Biochemist: The target is a DUF2922 domain-containing protein from Natronincola peptidivorans: MNRRLRLLFKTTEGRTVALNIADPKDNLEVSEVQQAMQIILDENAVQTSYGELDEIHSAYIIETTTDTLIEAV

The starting antibody Fv, numbered sequentially along each chain, is: VH: QVQLQQSGAELMKPGASVKISCKSTGYSFAPFFIEWIKQRPGHGLEWIGEIFPGNGKTNYNEKFKGKATFTADTSSNTAYMQLSSLTFEDSAVYYCARDDESLPLVTMAYWGQGTSVTVSS VL: DIVMTQSPSSLSASLGGRVTITCKASQDVKNNVGWYQHRPGKGPRLLIHYASTLLPGIPSRFSGGGSGRDYSFNISNLEPEDIATYYCLQDYTKPTFGGGTKLEIK

Backbone model:
């Protein structure tokens, strides 16, 4: 199973920025994600690259699974 | 592998409406913007606007408000663009595109093959 | 709207040669520039994002650079499959494209 955490923010320029984090912790709670996103806004950690972040848009866990029909090795 | 498959070419009369589809495979659909782009010969590429399938919200280039209408169906992983009140200026190739989940920006990383719309009397 | 002024509008070059295409933005776009290859009958292909970062699978003979308002795109060791029209794009704000550069190989 391959898991990614996709965090979406709106910029002051009206665009949307996505931060994609590989292998997020198991059992993430909504409140933990919200707090992390608020810290990212408050720190302006990405603003110089994308413009200033203005607000939280959304957050998703994306899971990809593979059904193995024939085992390798 | 992300793939965007668009509906086939359309021959249309002035004043009609046309609906172009963009079916996504190989990835989650809801959390990724679908962008729409027009290519008219001699005019290059123009961004028409975008839809976020997760909430259905749209953002239109002002030039195309009233001309283009976006919808998305998350049950079929398909985005749609309807063009209304067609004129000869609407003759173009239309593309859908979306970002790549590994990149730090929402960008037009993966494009459909294009849908040719020809408006003639 | 941010205007992307792309130069030249067309190029002719020899196999194995190199070409440079430039885009000048009407304001600072903070490296939010992509470079696309477009062959007729196919969708555009993103080669470079964020001014200089190659996408996975793109040959290293493609490169990009620049900052602020001034961006460049280079192809070295030109191959026949490089015949295409190339576009820059800024998406710092409402996305806008350069006018395109049609590349021919003589």
């Amino acid at each position: 199973m391959n898991r990614r955490l996709r965090l979406l923010f709106k910029t002051t320029e009206g665009r949307t920025v996505a931060l994609n984090i590989a292998d997020p912790k198991d059992n993430l709670e909504v409140s933990e994600v919200q707090q992390a996103m608020q810290i990212i806004l408050d720190e302006n950690a990405v603003q110089t690259s994308y413009g200033e972040l203005d607000e939280i848009h959304s957050a998703y866990i994306i899971e990809t699974t593979t059904d193995t029909l024939i085992e390798a090795v | 592998q992300v793939q965007l498959q668009q509906s086939g070419a359309e021959l249309m009369k002035p004043g009609a409406s046309v609906k172009i589809s963009c079916k996504s495979t190989g990835y989650s659909f809801a959390p990724f913007f679908i962008e729409w782009i027009k290519q008219r010969p001699g005019h290059g590429l123009e961004w028409i606007g975008e839809i976020f399938p997760g909430n259905g919200k749209t953002n239109y280039n002002e030039k195309f408000k009233g001309k283009a209408t976006f919808t998305a169906d998350t049950s079929s992983n398909t985005a749609y663009m309807q063009l209304s009140s067609l004129t000869f200026e609407d003759s173009a190739v239309y593309y859908c595109a979306r970002d790549d989940e590994s990149l730090p920006l929402v960008t037009m990383a993966y494009w459909g093959q294009g849908t040719s719309v020809t408006v003639s009397s | 709207d941010i205007v992307m002024t792309q130069s030249p509008s067309s190029l002719s070059a020899s196999l194995g040669g190199r070409v440079t295409i430039t885009c000048k933005a009407s304001q600072d776009v903070k490296n939010n520039v992509g470079w696309y290859q477009h062959r007729p009958g196919k969708g555009p292909r993103l080669l470079i994002h964020y001014a200089s970062t190659l996408l996975p699978g793109i040959p290293s003979r493609f490169s990009g650079g620049g900052s602020g308002r001034d961006y460049s795109f280079n192809i070295s060791n030109l191959e026949p499959e490089d015949i295409a029209t190339y576009y820059c794009l800024q998406d710092y704000t409402k996305p806008t494209f350069g006018g395109g550069t049609k590349l021919e190989i003589k």

All structures and outcomes here come from computation, and no affinity has been measured.

What does changing heavy-chain phenylalanine 33 to tryptophan do?

Structural biologist: It underperforms the starting design, our baseline, in silico. Phe33, in CDR-H1, rests against target Thr16. Tryptophan yields no reliable binding pose, perhaps because its larger ring lacks room.

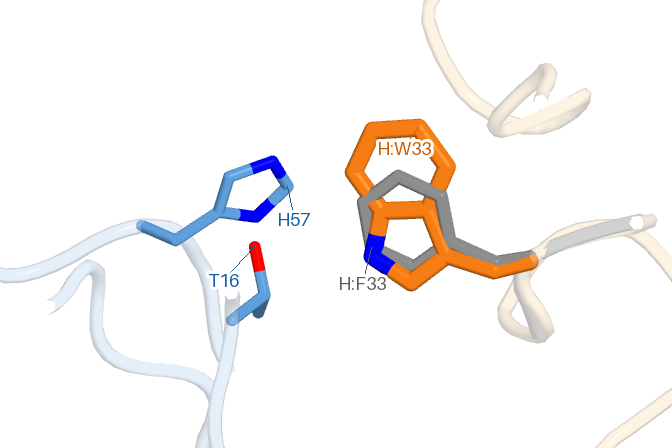
Heavy-chain phenylalanine 33 to tryptophan is overlaid on the baseline pose near target Thr16 and His57, with the old side chain gray, the new orange and target residues blue. These views use one predicted model apiece and draw its polar contacts as dashes; the text counts only contacts that most of the models share.

Biochemist: And heavy-chain phenylalanine 52 to asparagine?

Structural biologist: That is a predicted loss. The CDR-H2 ring lies against target Leu8, His57 and Tyr60, a largely hydrophobic and aromatic patch. Small, polar asparagine probably covers it poorly, and the complex becomes uncertain.

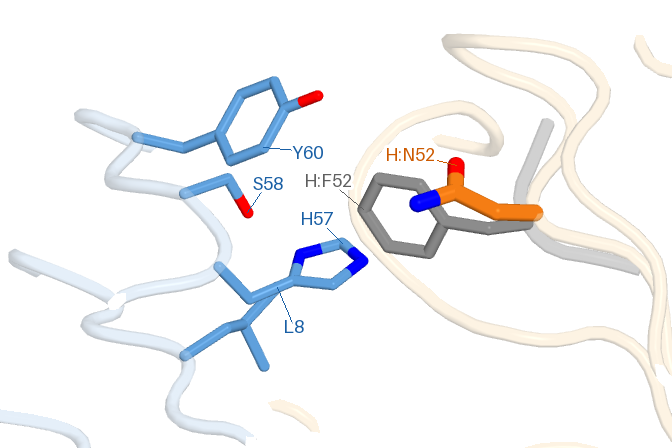
Heavy-chain phenylalanine 52 to asparagine is overlaid on the baseline pose beside target Leu8, His57, Ser58 and Tyr60.

Biochemist: What about heavy-chain asparagine 55 to leucine, in the same loop?

Structural biologist: It is computed to be neutral, so the baseline stays. Asn55 only grazes target His57, and leucine brushes Ser58 and Tyr60 too, apparently too lightly to matter. Elsewhere, light-chain Tyr50 loses its hydrogen bond to target Ser49.

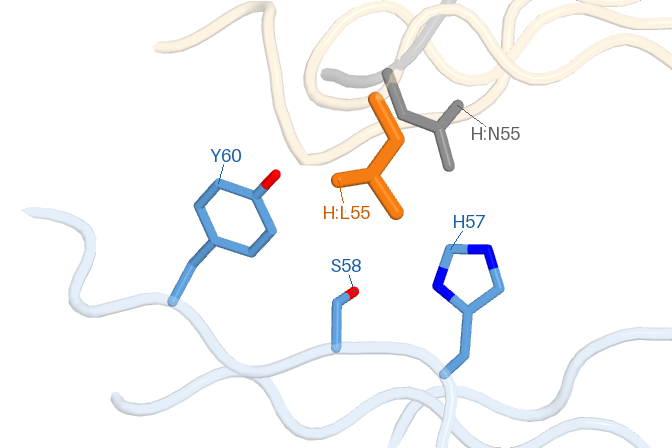
Heavy-chain asparagine 55 to leucine is shown with target His57, Ser58 and Tyr60.

Biochemist: How does heavy-chain leucine 103 to glutamine fare?

Structural biologist: The prediction is unfavorable. Leu103, in CDR-H3, has a backbone hydrogen bond with target Asn20, while glutamine leaves the pose unresolved. A backbone contact could survive the replacement, so it doesn't explain the loss.

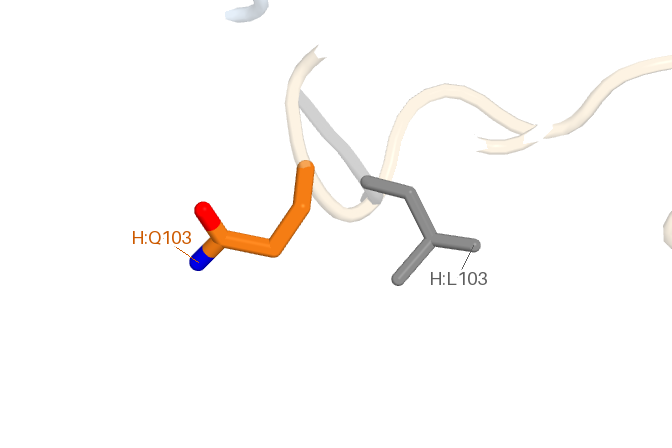
Heavy-chain leucine 103 to glutamine is overlaid on the baseline pose, with no target residue near enough to draw.

Biochemist: What happens with light-chain tyrosine 92 to arginine?

Structural biologist: It outperforms the baseline in silico and is carried forward. In CDR-L3, tyrosine lay against target Glu13, whereas arginine lies against target Tyr50. Light-chain Asn32 now meets that ring too, and heavy-chain Leu105 reaches target Val17. Arginine's flat, charged tip suits aromatic surfaces, which may explain the gain.

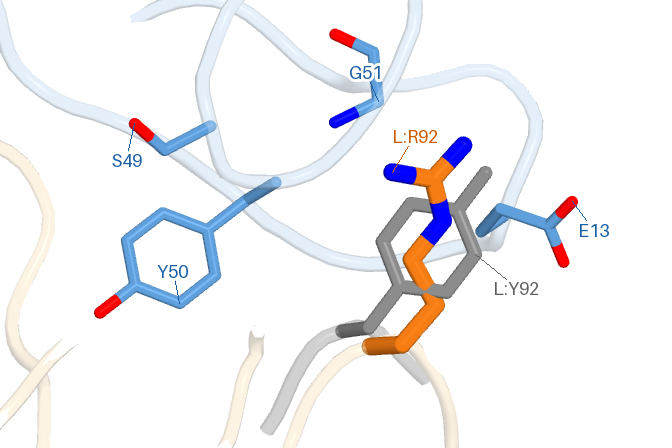
Light-chain tyrosine 92 to arginine is shown with target Glu13, Ser49, Tyr50 and Gly51.

Biochemist: And light-chain tyrosine 50 to phenylalanine?

Structural biologist: The prediction is essentially unchanged, and the baseline stands. This CDR-L2 tyrosine contacts target Ser49. Phenylalanine adds target Tyr50, while heavy-chain Leu105 loses target Val17. The hydroxyl seems dispensable.

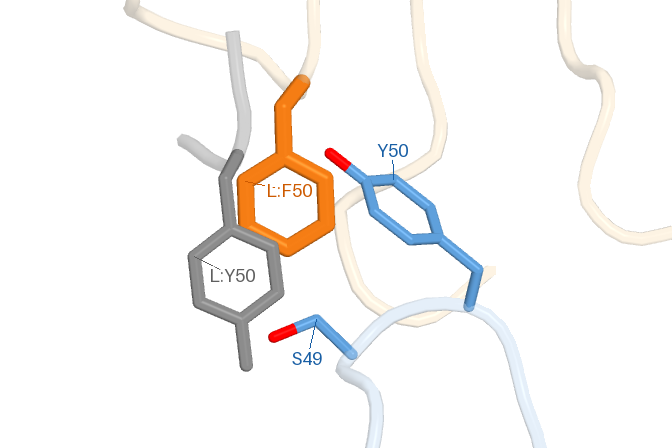
Light-chain tyrosine 50 to phenylalanine appears beside target Ser49 and Tyr50.

Biochemist: What comes of heavy-chain leucine 105 to phenylalanine?

Structural biologist: It ties with the baseline in silico and is not kept. Leucine, in CDR-H3, touches target Val17 and Tyr50. Phenylalanine retains both, adds Ala18 and Leu19, and makes a backbone-to-backbone hydrogen bond with Ala18. Either hydrophobic residue seems to fit, and the extra contacts bring no clear benefit.

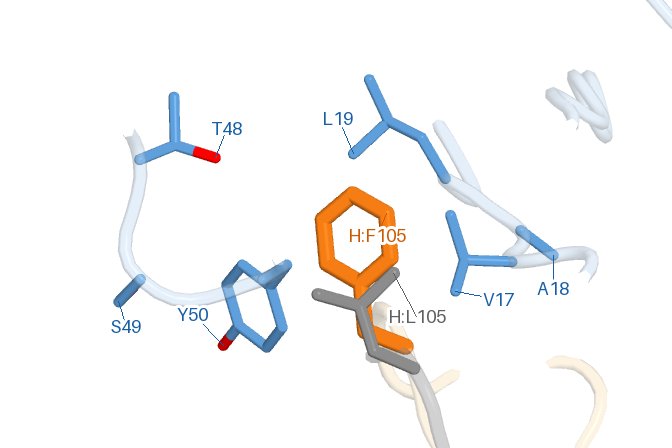
Heavy-chain leucine 105 to phenylalanine is shown with target Val17, Ala18, Leu19 and Tyr50.

Biochemist: How about heavy-chain phenylalanine 52 to arginine?

Structural biologist: That brings a large predicted loss. The ring's packing against target Leu8, His57 and Tyr60 gives way to an unreliable pose. A flexible, charged side chain is probably a poor match for this patch.

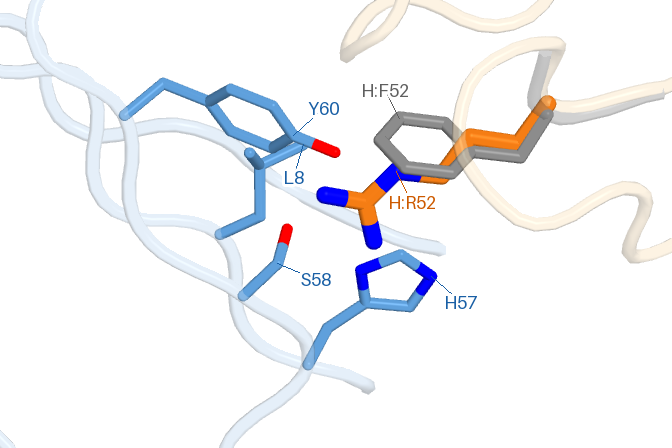
Heavy-chain phenylalanine 52 to arginine is overlaid on the baseline pose near target Leu8, His57, Ser58 and Tyr60.

Biochemist: What does light-chain arginine 92 to lysine do?

Structural biologist: It is computed to be unfavorable. Arginine rests on target Tyr50, but with lysine the complex cannot be placed with confidence. Both are positive, so arginine's broad guanidinium group probably matters beyond its charge.

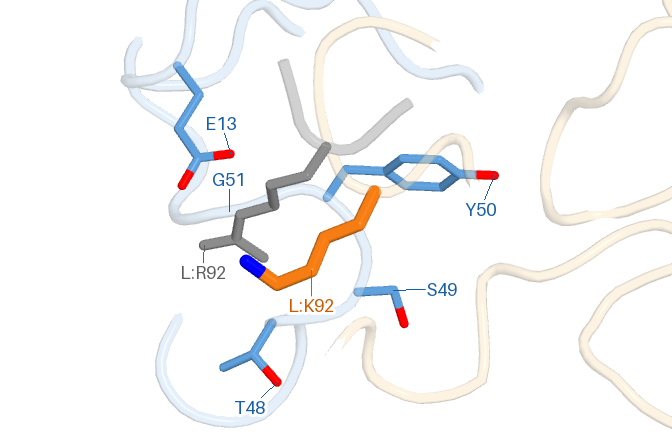
Light-chain arginine 92 to lysine is shown with target Glu13, Ser49 and Tyr50.

Biochemist: And heavy-chain aspartate 100 to glycine?

Structural biologist: The predicted gain is large, and this joins Arg92 in the baseline. Asp100 had no consistent target contact, and glycine only skims target Arg6, so the effect looks indirect. Heavy-chain Ser28 gains contact with target Ile62, Pro31 settles against target Arg6, and Glu101 shifts its backbone hydrogen bond from target Asn20 to Arg6. Salt bridges from heavy-chain Glu50 to target Arg15 and heavy-chain Asp99 to target Arg6 disappear. Glycine's flexibility, or removing one of three consecutive acidic residues, may let CDR-H3 seat better.

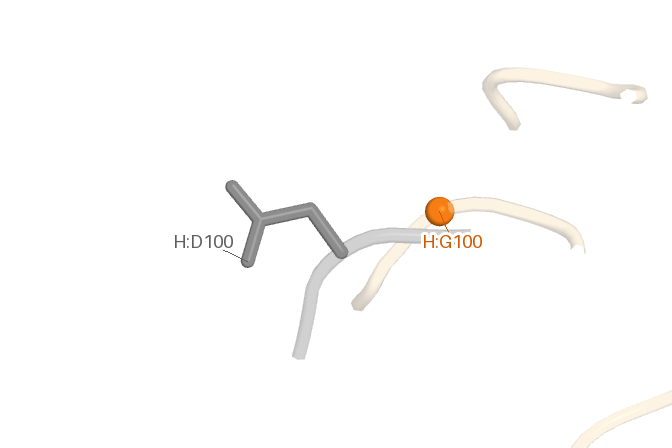
Heavy-chain aspartate 100 to glycine is shown, with no target residue near enough to draw.

Biochemist: What about its neighbor, heavy-chain glutamate 101 to leucine?

Structural biologist: It underperforms badly in silico. Glu101 forms a salt bridge with target Arg4, a hydrogen bond with Asn20 and a backbone hydrogen bond with Arg6. Leucine gives no dependable pose, plausibly because it offers neither charge nor side-chain hydrogen bonds.

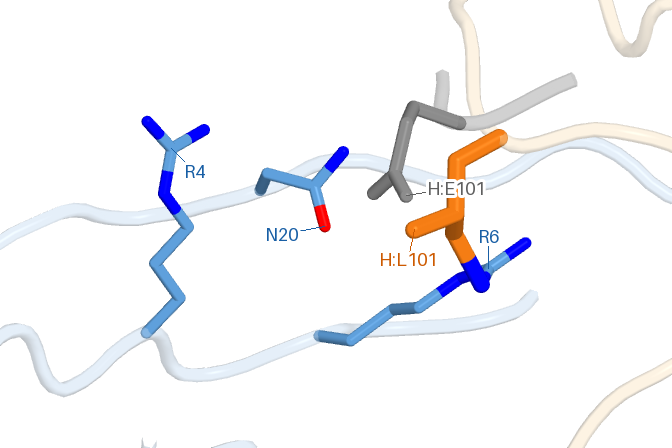
Heavy-chain glutamate 101 to leucine is shown with target Arg4, Arg6 and Asn20.

Biochemist: How does heavy-chain proline 31 to tryptophan turn out?

Structural biologist: It is computed to be strongly unfavorable. Pro31, in CDR-H1, nestles against target Arg6, Tyr60 and Ile62, with a backbone hydrogen bond to Arg6. With tryptophan the antibody docks differently, the new residue meeting target Leu19, Ile21, Ile40 and Val46 and hydrogen bonding to Asn20 through the backbone. The original site may need proline's compactness or rigidity.

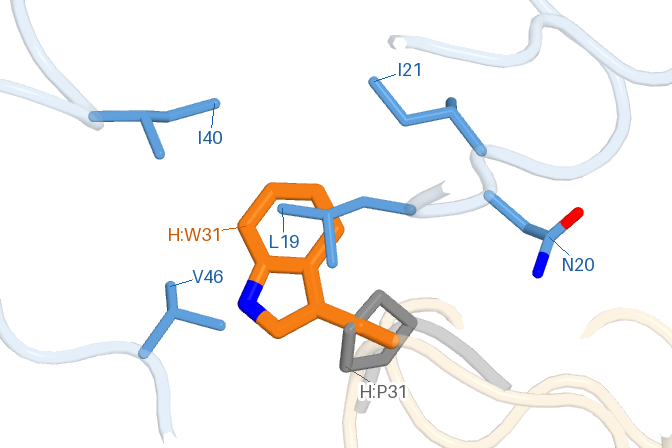
Heavy-chain proline 31 to tryptophan is shown with the old binder overlaid on the new pose, near target Leu19, Asn20, Ile21, Ile40 and Val46.

Biochemist: And light-chain asparagine 32 to tyrosine?

Structural biologist: A large loss is predicted. Asn32, in CDR-L1, hydrogen bonds to both the backbone and side chain of target Ser49 and lies against that serine and target Tyr50. Tyrosine leaves the docking uncertain, and is probably too bulky to reproduce those close bonds.

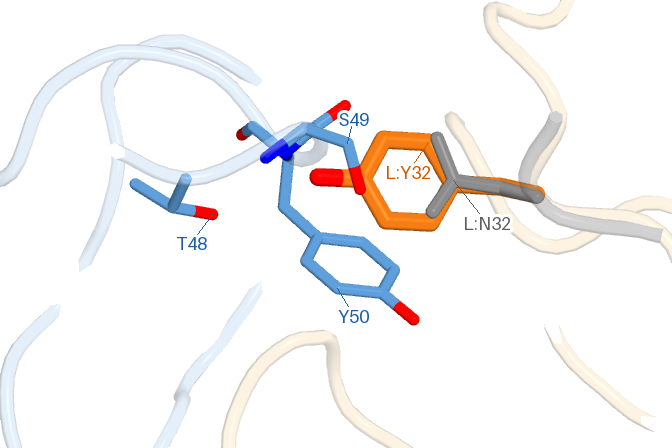
Light-chain asparagine 32 to tyrosine is overlaid on the baseline pose beside target Thr48, Ser49 and Tyr50.

Biochemist: What is the effect of heavy-chain phenylalanine 52 to glycine?

Structural biologist: It underperforms in silico. Glycine keeps none of the ring's contacts with target Leu8, His57 and Tyr60. Heavy-chain Phe33 and Lys57 now meet target His57, and light-chain Thr93 meets target Glu13, but the heavy chain loses Ser28's contact with target Ile62, Pro31's packing against Arg6 and Glu101's bond to Asn20. All three replacements here suggest that this patch favors a hydrophobic ring.

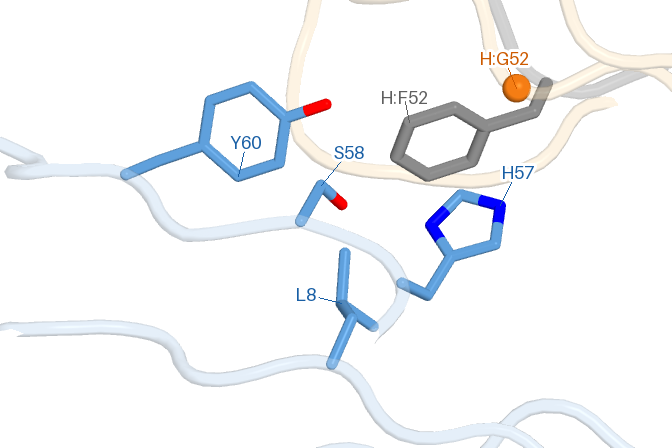
Heavy-chain phenylalanine 52 to glycine is shown with target Leu8, His57, Ser58 and Tyr60.

Biochemist: What about light-chain arginine 92 to tyrosine?

Structural biologist: The reversion is a large predicted loss. In this baseline, Arg92 lies against target Glu13, Ser49 and Tyr50, with a salt bridge to Glu13 and a hydrogen bond to the Ser49 backbone. Tyrosine cannot form that salt bridge and produces no convincing pose. Given lysine's earlier loss, charge and shape probably both count.

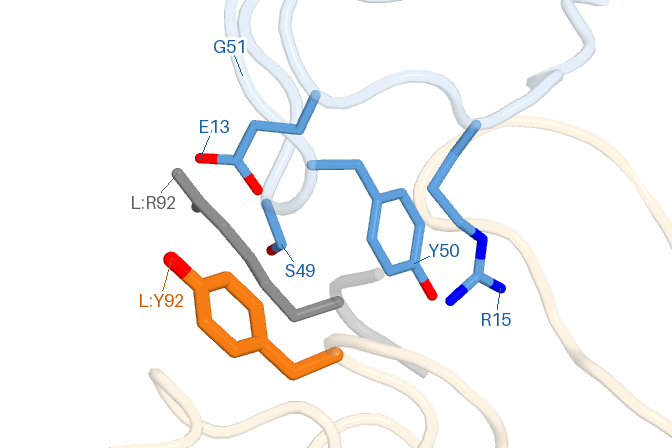
Light-chain arginine 92 to tyrosine is shown with target Glu13, Arg15, Ser49 and Tyr50.

Biochemist: Which design is best overall?

Structural biologist: The one combining light-chain tyrosine 92 to arginine with heavy-chain aspartate 100 to glycine. It far outperforms the start in silico, although confidence in its modelled interface is only moderate.

Its sequence is: VH: QVQLQQSGAELMKPGASVKISCKSTGYSFAPFFIEWIKQRPGHGLEWIGEIFPGNGKTNYNEKFKGKATFTADTSSNTAYMQLSSLTFEDSAVYYCARDGESLPLVTMAYWGQGTSVTVSS VL: DIVMTQSPSSLSASLGGRVTITCKASQDVKNNVGWYQHRPGKGPRLLIHYASTLLPGIPSRFSGGGSGRDYSFNISNLEPEDIATYYCLQDRTKPTFGGGTKLEIK

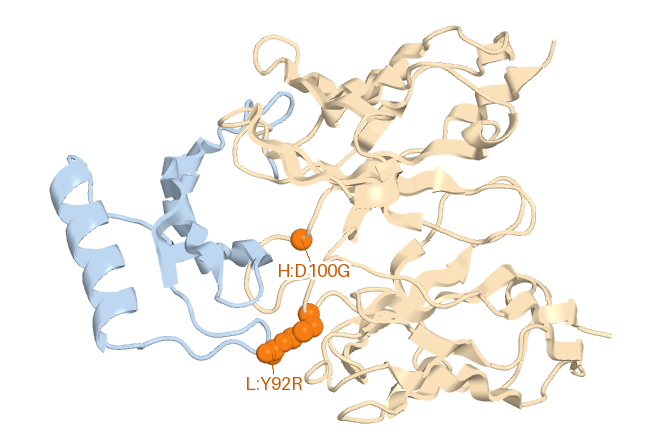
The whole final complex shows the target in pale blue, the binder in pale orange and the changed positions as orange spheres.

Biochemist: So what does this target want from a binder?

Structural biologist: On the target's strands, the predictions favor compact Pro31 and aromatic Phe52 from the heavy chain, covering Arg6, Leu8, His57, Tyr60 and Ile62, with Phe32 alongside and Phe33 against Thr16. In CDR-H3 they favor glycine at 100, an acid at 101 facing target Arg4, and hydrophobic residues at 103 and 105. In the final model, both of those leucines meet target Tyr50, and Leu103 also pairs with the backbone of target Ala18.

At the target's loops, they favor small, polar light-chain Asn32 against Ser49, and light-chain Arg92 linking Glu13 to Ser49 and Tyr50.

They argue against tryptophan at heavy-chain 31 or 33, small or charged residues at 52, leucine at 101 and glutamine at 103, and against tyrosine at light-chain 32 or either lysine or tyrosine at 92. Extra contacts from heavy-chain 55 or 105, or light-chain 50, bring no predicted advantage.